Scientist: The target is a bacterial DUF4326 domain-containing protein: MPKRVQLKRTKGWKKPPECVVVARPTVFGNPWSLKDATASGLFTPEGAAEICVNEFRAWLTRDQSLPICRESEILVRLKSRRDELLKHLPELKGRDLACWCPEGSPCHADVLLEMANRE

The starting antibody Fv, numbered sequentially along each chain, is: VH: QVQLVQSGAEVKKPGASVKLSCKASGFTFDSFPLSWVRQAPGQGLEWMGEIIVHKGTTNYAQKFQGRVTITADTSTSTAYMELSSLRSEDTAVYYCARTYASLVGEGELKITQYLDSWGQGTLVTVSS VL: DIQMTQSPSSLSASVGDKVTITCHASQGISSYLAWYQQKPGKAPKPLIYAASILQSGVPSRFSGGGSGADYTLTISSLQPEDFATYYCQQSYSTPWTFGQGTKVEIK

Backbone model:
């Protein structure tokens, strides 16, 4: 069963050979960062992570999650980025996915595991 | 999944206080702010205030400043709202609601807050 | 405090009608706006956040738009379950404030 792997910066740690990195700046990265979501001080890191993952899921599964009627350049780029991610999604089928998120915390890699292995 | 269950209806006399409870389940209680919103009979919605649970900080609408106290007990996942010096105008249904957010905004990614999950409401009647 | 004014205060419509509700803020609120639906005896239910993004499970006949100080909720083809009161709410600055509500009734 494909699983999530936590990236580490400790000396001697190496990424498993068949594992795909899905953290930014890869095409699979979550555009909604924990840093931005916690900047307000309203949410704990755990709550902020849940919000970021929910935005990522909504972005990939429902076209209505992006307000296309907005003139915002960010929203146009997010649509283009979404289309590019979805093009590459089949490459993740059957693969373990690596990200920085702590084990047990909400992570966009869980969304990618679900989507890539369901098709 | 996310659930907010509120205490039962109250009947109070003018000048009394009321303390309502809101028990949360289905999410990490301290991770999200909670708001209290009231609705007088036949009227619209009125935001009273909020608690940022993990910080213990509160924000109150000016209208209620000095009469409202919002607290939380993380050991029981329960928020409370106390309103003092009750008047007949305080007759309303009182809701607790969880603050959630979207990270979408014009020109840059922004946190846009909204109340995603609401309790069932508690009727407080103030009459002589 | 930011005042939110909805128009109309009430309306009567038939199943299948297109319904548009407007919400005017006393200053620009940069799409920090949500829409809620409330049926009699029930808590409000979120429909739209960030002015135009539908909440999960909300039918596509609902849409939101606008910018600056002026926002709209549109129901493209009214269904029997859509007869309710609708509220806009700004989250630009505290205190959060709601419009006075728009009651949508069966004609």
């Amino acid at each position: 069963m494909p699983k999530r792997v936590q990236l580490k910066r400790t000396k001697g740690w190496k990424k498993p050979p068949e594992c795909v990195v899905v953290a930014r700046p890869t095409v699979f990265g979550n555009p909604w960062s924990l840093k931005d979501a916690t900047a307000s001080g309203l949410f704990t890191p755990e709550g902020a992570a849940e919000i970021c993952v929910n935005e990522f899921r909504a972005w990939l599964t429902r076209d209505q999650s992006l307000p296309i009627c907005r003139e915002s350049e960010i929203l146009v780029r997010l649509k283009s980025r979404r289309d590019e991610l979805l093009k590459h999604l089949p490459e993740l089928k059957g693969r373990d996915l690596a990200c920085w998120c702590p084990e047990g915390s909400p992570c966009h890699a869980d969304v990618l595991l679900e989507m890539a292995n369901r098709e | 999944q996310v659930q907010l269950v509120q205490s039962g209806a109250e009947v109070k006399k003018p000048g009394a206080s009321v303390k309502l409870s809101c028990k949360a389940s289905g999410f990490t209680f301290d991770s999200f702010p909670l708001s209290w919103v009231r609705q007088a009979p036949g009227q619209g919605l009125e935001w009273m205030g909020e608690i940022i649970v993990h910080k213990g900080t509160t924000n109150y609408a000016q209208k209620f400043q000095g009469r409202v106290t919002i607290t939380a007990d993380t050991s029981t996942s329960t928020a409370y709202m106390e309103l003092s010096s009750l008047r007949s105008e305080d007759t309303a249904v009182y809701y607790c609601a969880r603050t959630y957010a979207s990270l979408v905004g014009e020109g840059e990614l922004k946190i846009t807050q909204y109340l995603d999950s609401w309790g069932q409401g508690t009727l407080v009647t103030v009459s002589s | 405090d930011i005042q939110m004014t909805q128009s109309p205060s009430s309306l009567s419509a038939s199943v299948g009608d297109k319904v548009t509700i407007t919400c005017h803020a006393s200053q620009g609120i940069s799409s920090y706006l949500a829409w809620y639906q409330q049926k009699p005896g029930k808590a409000p239910k979120p429909l739209i956040y960030a002015a135009s993004i539908l909440q999960s499970g909300v039918p596509s006949r609902f849409s939101g738009g606008g910018s600056g100080a002026d926002y709209t909720l549109t129901i493209s083809s009214l269904q029997p379950e859509d007869f309710a009161t609708y509220y806009c709410q700004q989250s630009y600055s505290t205190p959060w404030t709601f419009g006075q509500g728009t009651k949508v009734e069966i004609k």

Every structure and binding outcome here is computed rather than measured.

The first design is heavy S31Q + light I53V. Heavy Ser31 hydrogen-bonds to target Thr44, partly backbone to backbone, while light Ile53 has no stable contact. What happens?

Colleague: The pair is expected to reduce affinity. Heavy Gln31 bonds to target Glu46, but the Thr44 bonds disappear and heavy Thr28 loses Glu46, so the longer side chain may displace a good arrangement. Light Val53 only grazes the target.

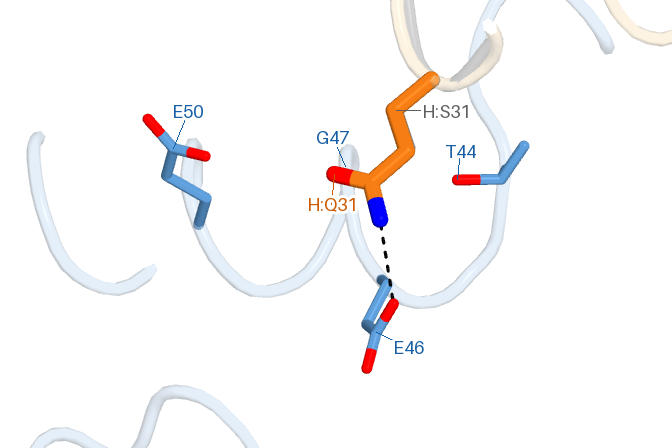
Heavy S31Q near target Thr44 and Glu46, with old side chains gray, new ones orange and target residues blue. In every panel, a dashed line is a polar contact in that particular model; the text counts only contacts that most of the models share.

Scientist: What about heavy V104G + E106D, in CDR-H3? Val104 rests against target Leu75, and Glu106 brushes target Ser72.

Colleague: This is expected to be a stronger binder and becomes the incumbent. Heavy Asp106 forms salt bridges with target Arg77 and Arg81, meets Leu78 and bonds to Pro31 through the backbone. Glycine's flexibility may let the loop bring the shorter acid to those arginines, though neither mutation appears alone.

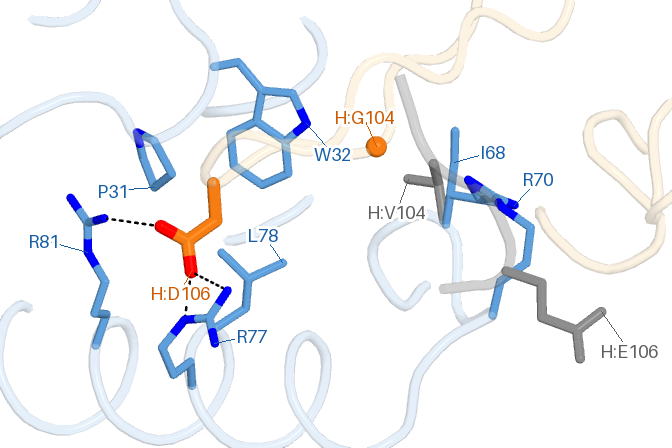
Heavy V104G + E106D near target Pro31, Arg77 and Arg81, with the old binder overlaid on the new pose.

Scientist: Next is heavy H54G + S102T. His54 lies against target Phe43 and Thr44, and Ser102 hydrogen-bonds to target Glu55.

Colleague: Affinity is expected to fall sharply. Heavy Thr102 keeps its bond, but heavy Gly54 gives up Phe43, and heavy Ser31 loses its backbone bond to Thr44. Removing the ring probably leaves that target loop poorly supported.

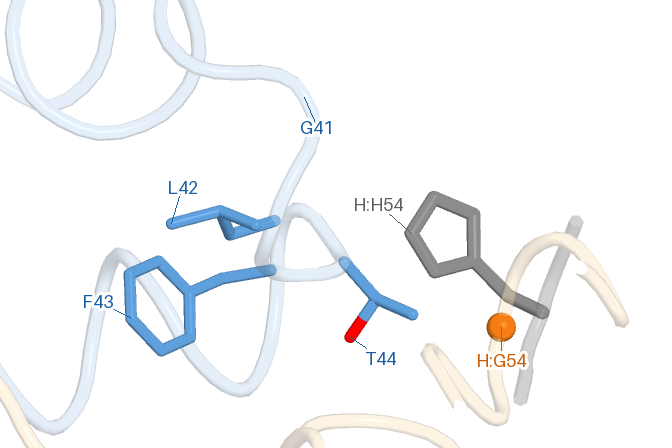
Heavy H54G beside target Phe43 and Thr44.

Scientist: And heavy R98D + G107D + light S31Y + L54Y? Heavy Arg98, heavy Gly107 and light Leu54 skim target Glu50, Asp36 and Arg62 respectively. Light Ser31 has no lasting contact.

Colleague: That is expected to be a much weaker binder. Light Tyr31 bonds to target Arg70, but heavy Asp98 and light Tyr54 hold nothing. Heavy Asp107 pairs with target Arg24 while sitting near Asp36, so repulsion may contribute.

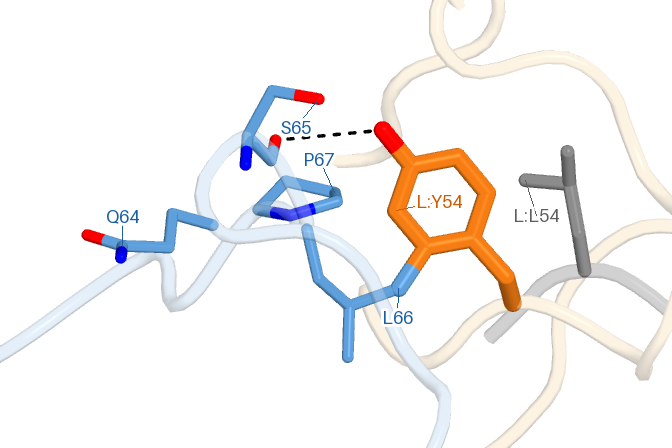
Light L54Y near target Gln64 to Pro67.

Scientist: How does heavy D30V + L103K fare? Asp30 grazes target Thr44. Leu103 nestles against target Trp32, Ala37 and Ile51, its backbone bonding to Trp32 and Glu55.

Colleague: A large reduction in affinity is expected. Heavy Val30 stays peripheral, while heavy Lys103 loses Ile51 and Glu55, and heavy Asp106 loses target Arg77. A charged side chain probably suits this hydrophobic patch poorly.

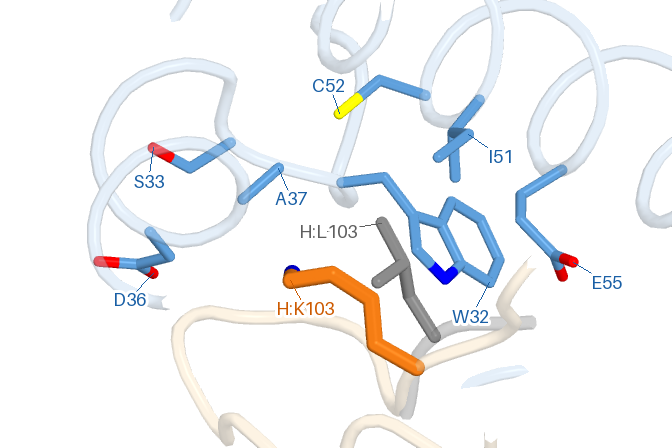
Heavy L103K among target Trp32, Asp36, Ala37 and Ile51.

Scientist: Consider heavy H54T + light Y49E. Heavy His54 covers target Phe43 and Thr44, and light Tyr49, in the framework, hydrogen-bonds to target Arg62.

Colleague: The expected result is a weaker binder. Heavy Thr54 keeps those contacts and bonds to the backbone of target Gly41 and Leu42. Light Glu49 fails to engage Arg62 despite its opposite charge, which may outweigh that gain.

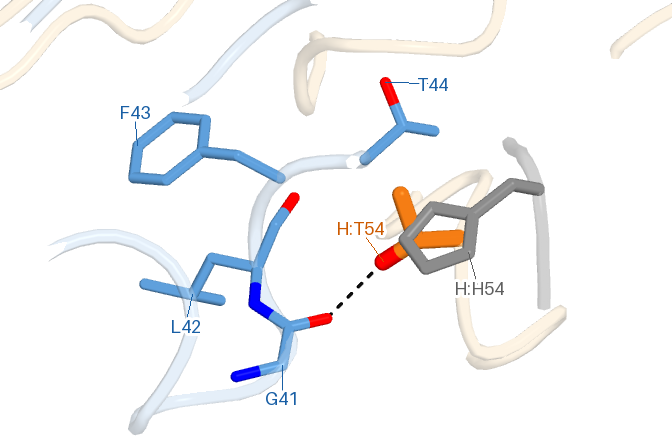
Heavy H54T beside target Gly41 to Thr44.

Scientist: What of heavy A101S + D106N? Ala101 touches target Phe43, and Asp106 pairs with target Arg77 and Arg81.

Colleague: These are expected to reduce affinity greatly. The complex cannot be placed reliably, so its contacts are unknown. Neutralizing the acid is a plausible cause, as is putting a hydroxyl against Phe43.

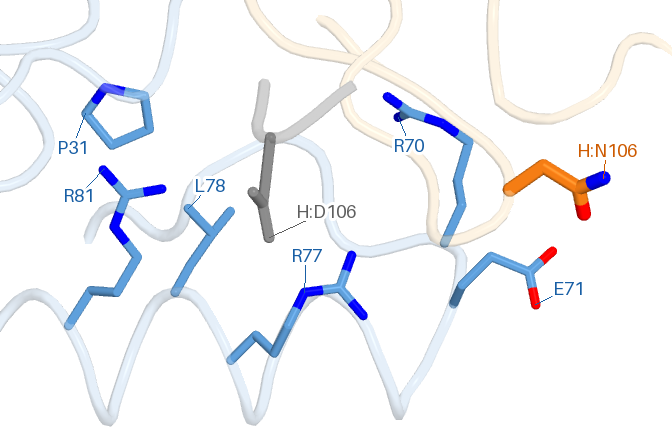
Heavy D106N near target Arg77 and Arg81, with the variant overlaid on the earlier pose.

Scientist: Then comes heavy E108D + K110W. Glu108 leans on target Ile74, and Lys110 has no consistent partner.

Colleague: Expected affinity is essentially unchanged, and the incumbent stays. Heavy Asp108 retains Ile74, and heavy Trp110 reaches target Ile68 and Arg70. The added contact brings no evident net benefit.

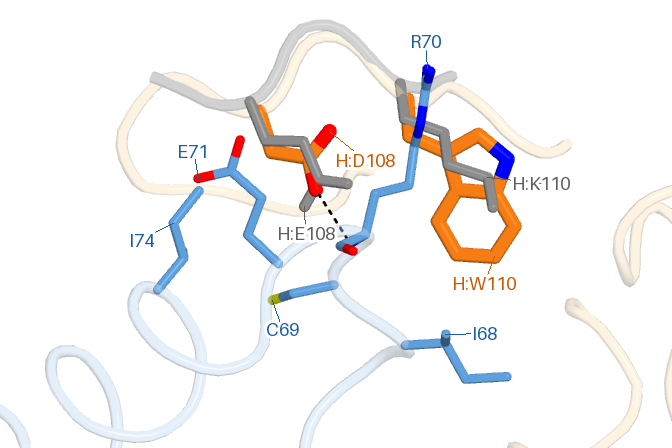
Heavy E108D + K110W near target Ile68, Arg70 and Ile74.

Scientist: What about heavy F32Y + S102F + L109E + K110I? On the target, Phe32 contacts Phe43, Gly47 and Ile51, Ser102 bonds to Glu55, and Leu109 touches Asp36. Lys110 is free.

Colleague: This design is expected to bind more weakly. Heavy Tyr32 adds a bond to target Glu50, but heavy Glu109 and Ile110 are unengaged. Heavy Phe102 cannot replace serine's hydroxyl, and heavy Leu103 also loses its Glu55 bond, possibly explaining the decline.

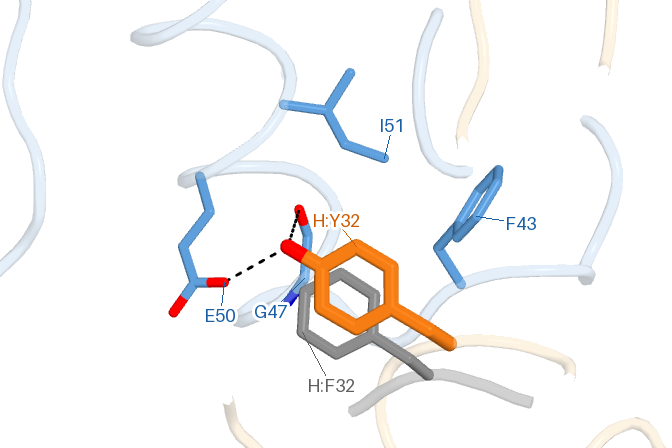
Heavy F32Y near target Phe43, Glu50 and Ile51.

Scientist: And heavy Y100N + T112D + light S30F + I53L? Heavy Tyr100 meets target Ile51 and bonds to Asn54. Light Ile53 brushes target Arg62 and Pro67, and the others have no firm contact.

Colleague: Lower affinity is expected. Heavy Asp112 pairs with target Arg70, light Leu53 settles against Arg62 and Pro67, and light Phe30 skims Cys69. However, heavy Asn100 scarcely reaches the old partners, suggesting that tyrosine's size matters.

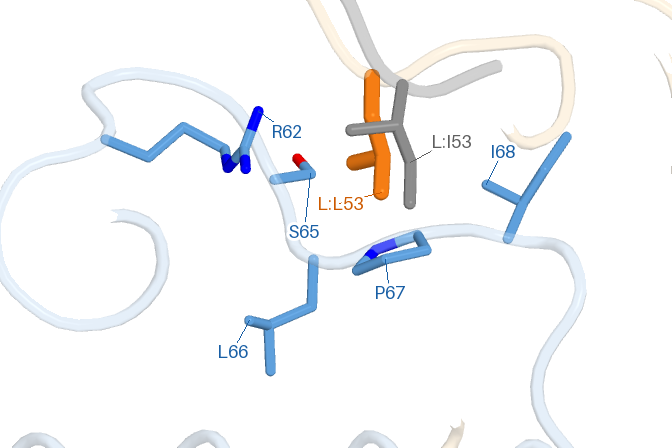
Light I53L near target Arg62 and Pro67.

Scientist: Next is heavy D30T + K110Y + T112S + light S31G. Heavy Asp30 grazes target Thr44, and the rest make no persistent contact.

Colleague: Together they are expected to enhance affinity, making this the incumbent. Heavy Tyr110 and light Ala50 meet target Pro67, and light Ile53 gains target Ser65 and Leu66, though heavy Leu103 stops packing against Trp32. The other mutated residues contribute little direct contact. Better coverage around Pro67 may be responsible, but no mutation is isolated.

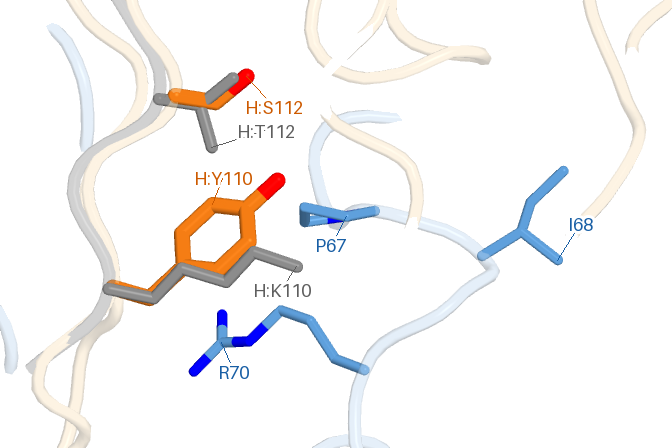
Heavy K110Y + T112S near target Pro67, Ile68 and Arg70.

Scientist: How about heavy F32Y + G105D? Phe32 sits against target Phe43, Gly47 and Ile51, and Gly105's backbone bonds to target Arg70.

Colleague: A far weaker binder is expected. Heavy Tyr32 again bonds to target Glu50, and heavy Asp105 pairs with target Arg70 and Arg77. But heavy Asp106 loses Arg77 and Leu78, and heavy Tyr100 loses its Asn54 bond. The new acid may disturb its neighbor's fit.

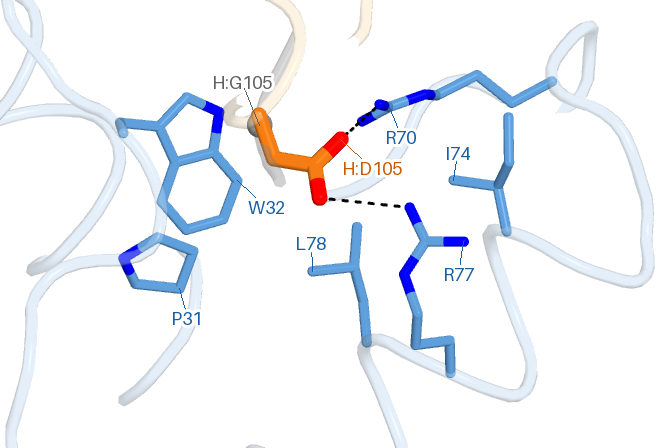
Heavy G105D near target Trp32, Arg70 and Arg77.

Scientist: What about heavy G104V + G105A + Y110K + I111L? On the target, Gly104 skims Trp32 and Arg70, Gly105 bonds to Arg70, Tyr110 touches Pro67, and Ile111 touches Ser40.

Colleague: This set is expected to reduce affinity substantially, and the pose moves. Heavy Ala105 meets target Ile74 and heavy Leu111 meets Phe43, while heavy Val104 and Lys110 are unengaged. Heavy Thr28 also loses target Glu46. The glycines may allow a loop shape that larger residues resist.

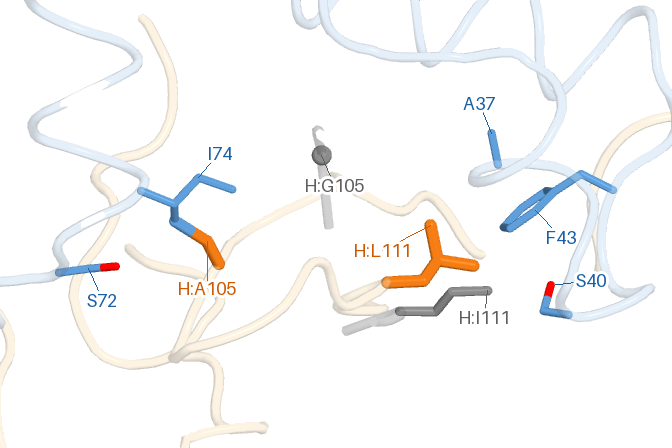
Heavy G105A + I111L near target Ser40, Phe43 and Ile74, with the old binder overlaid on the new pose.

Scientist: And heavy L103F + light Q55W? Heavy Leu103 contacts target Ala37, Ile51 and Glu55, with backbone bonds to Trp32 and Glu55. Light Gln55 brushes target Arg62.

Colleague: It is expected to be a weaker binder. Heavy Phe103 keeps the backbone bonds and trades packing against Glu55 for target Phe43, while light Trp55 remains marginal. The contacts don't clearly explain the loss.

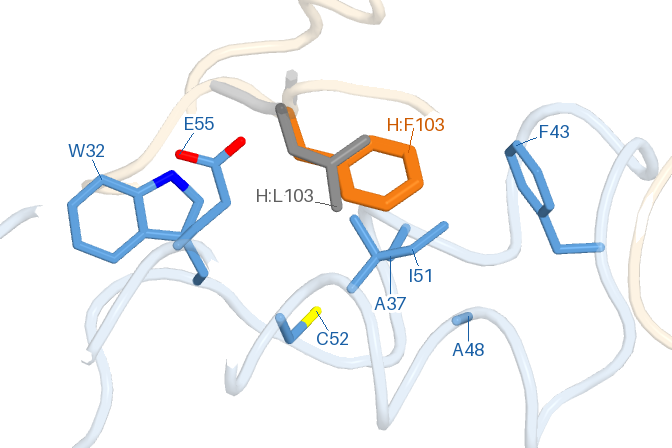
Heavy L103F among target Ala37, Phe43, Ile51 and Glu55.

Scientist: What happens with heavy F32Y + G104V + G105D + light Q55H? Heavy Phe32 contacts target Phe43, Gly47 and Ile51, and heavy Gly105 bonds to Arg70. Heavy Gly104 grazes target Trp32 and Arg70, and light Gln55 grazes Arg62.

Colleague: Affinity is expected to drop steeply. Heavy Tyr32 bonds to target Glu50 and heavy Asp105 pairs with Arg77, while heavy Val104 and light His55 offer little. Heavy Glu108 loses its salt bridge to target Arg70, heavy Asp106 loses Leu78, and heavy Leu103 loses its Glu55 bond. Replacing the glycines again seems to unsettle the loop.

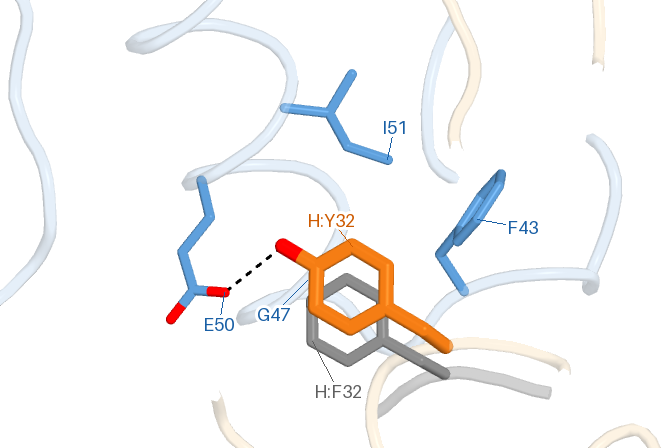
Heavy F32Y beside target Gly47, Glu50 and Ile51.

Scientist: Which design is best overall?

Colleague: The incumbent, carrying heavy D30T + V104G + E106D + K110Y + T112S + light S31G. It is expected to be a much stronger binder than the start, with moderate confidence in its predicted interface: VH: QVQLVQSGAEVKKPGASVKLSCKASGFTFTSFPLSWVRQAPGQGLEWMGEIIVHKGTTNYAQKFQGRVTITADTSTSTAYMELSSLRSEDTAVYYCARTYASLGGDGELYISQYLDSWGQGTLVTVSS VL: DIQMTQSPSSLSASVGDKVTITCHASQGISGYLAWYQQKPGKAPKPLIYAASILQSGVPSRFSGGGSGADYTLTISSLQPEDFATYYCQQSYSTPWTFGQGTKVEIK

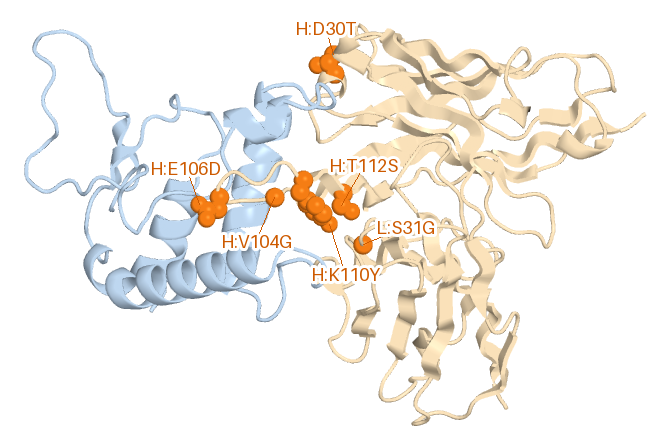
The final complex, with the target pale blue, the binder pale orange and mutated side chains as orange spheres.

Scientist: So what does this target want from a binder?

Colleague: The predictions favor a short acid at heavy 106 facing target Arg77 and Arg81, with glycines at heavy 104 and 105. Heavy Phe32, Tyr100, Ala101 and Leu103 cover the hydrophobic surface around target Phe43 and Ile51. Heavy Ser31 and His54 hold target Thr44, and a hydroxyl at heavy 102 serves Glu55. Heavy Tyr110 and light Ala50 and Ile53 cover target Pro67.

They disfavor charge at heavy 103, glycine at heavy 54, and extra acids at heavy 105 or 107. Heavy Tyr32 appears only in designs predicted to be weaker, despite its added hydrogen bond. Since mutations always come in groups, each preference is an inference, but new contacts seem to help little when they displace established ones.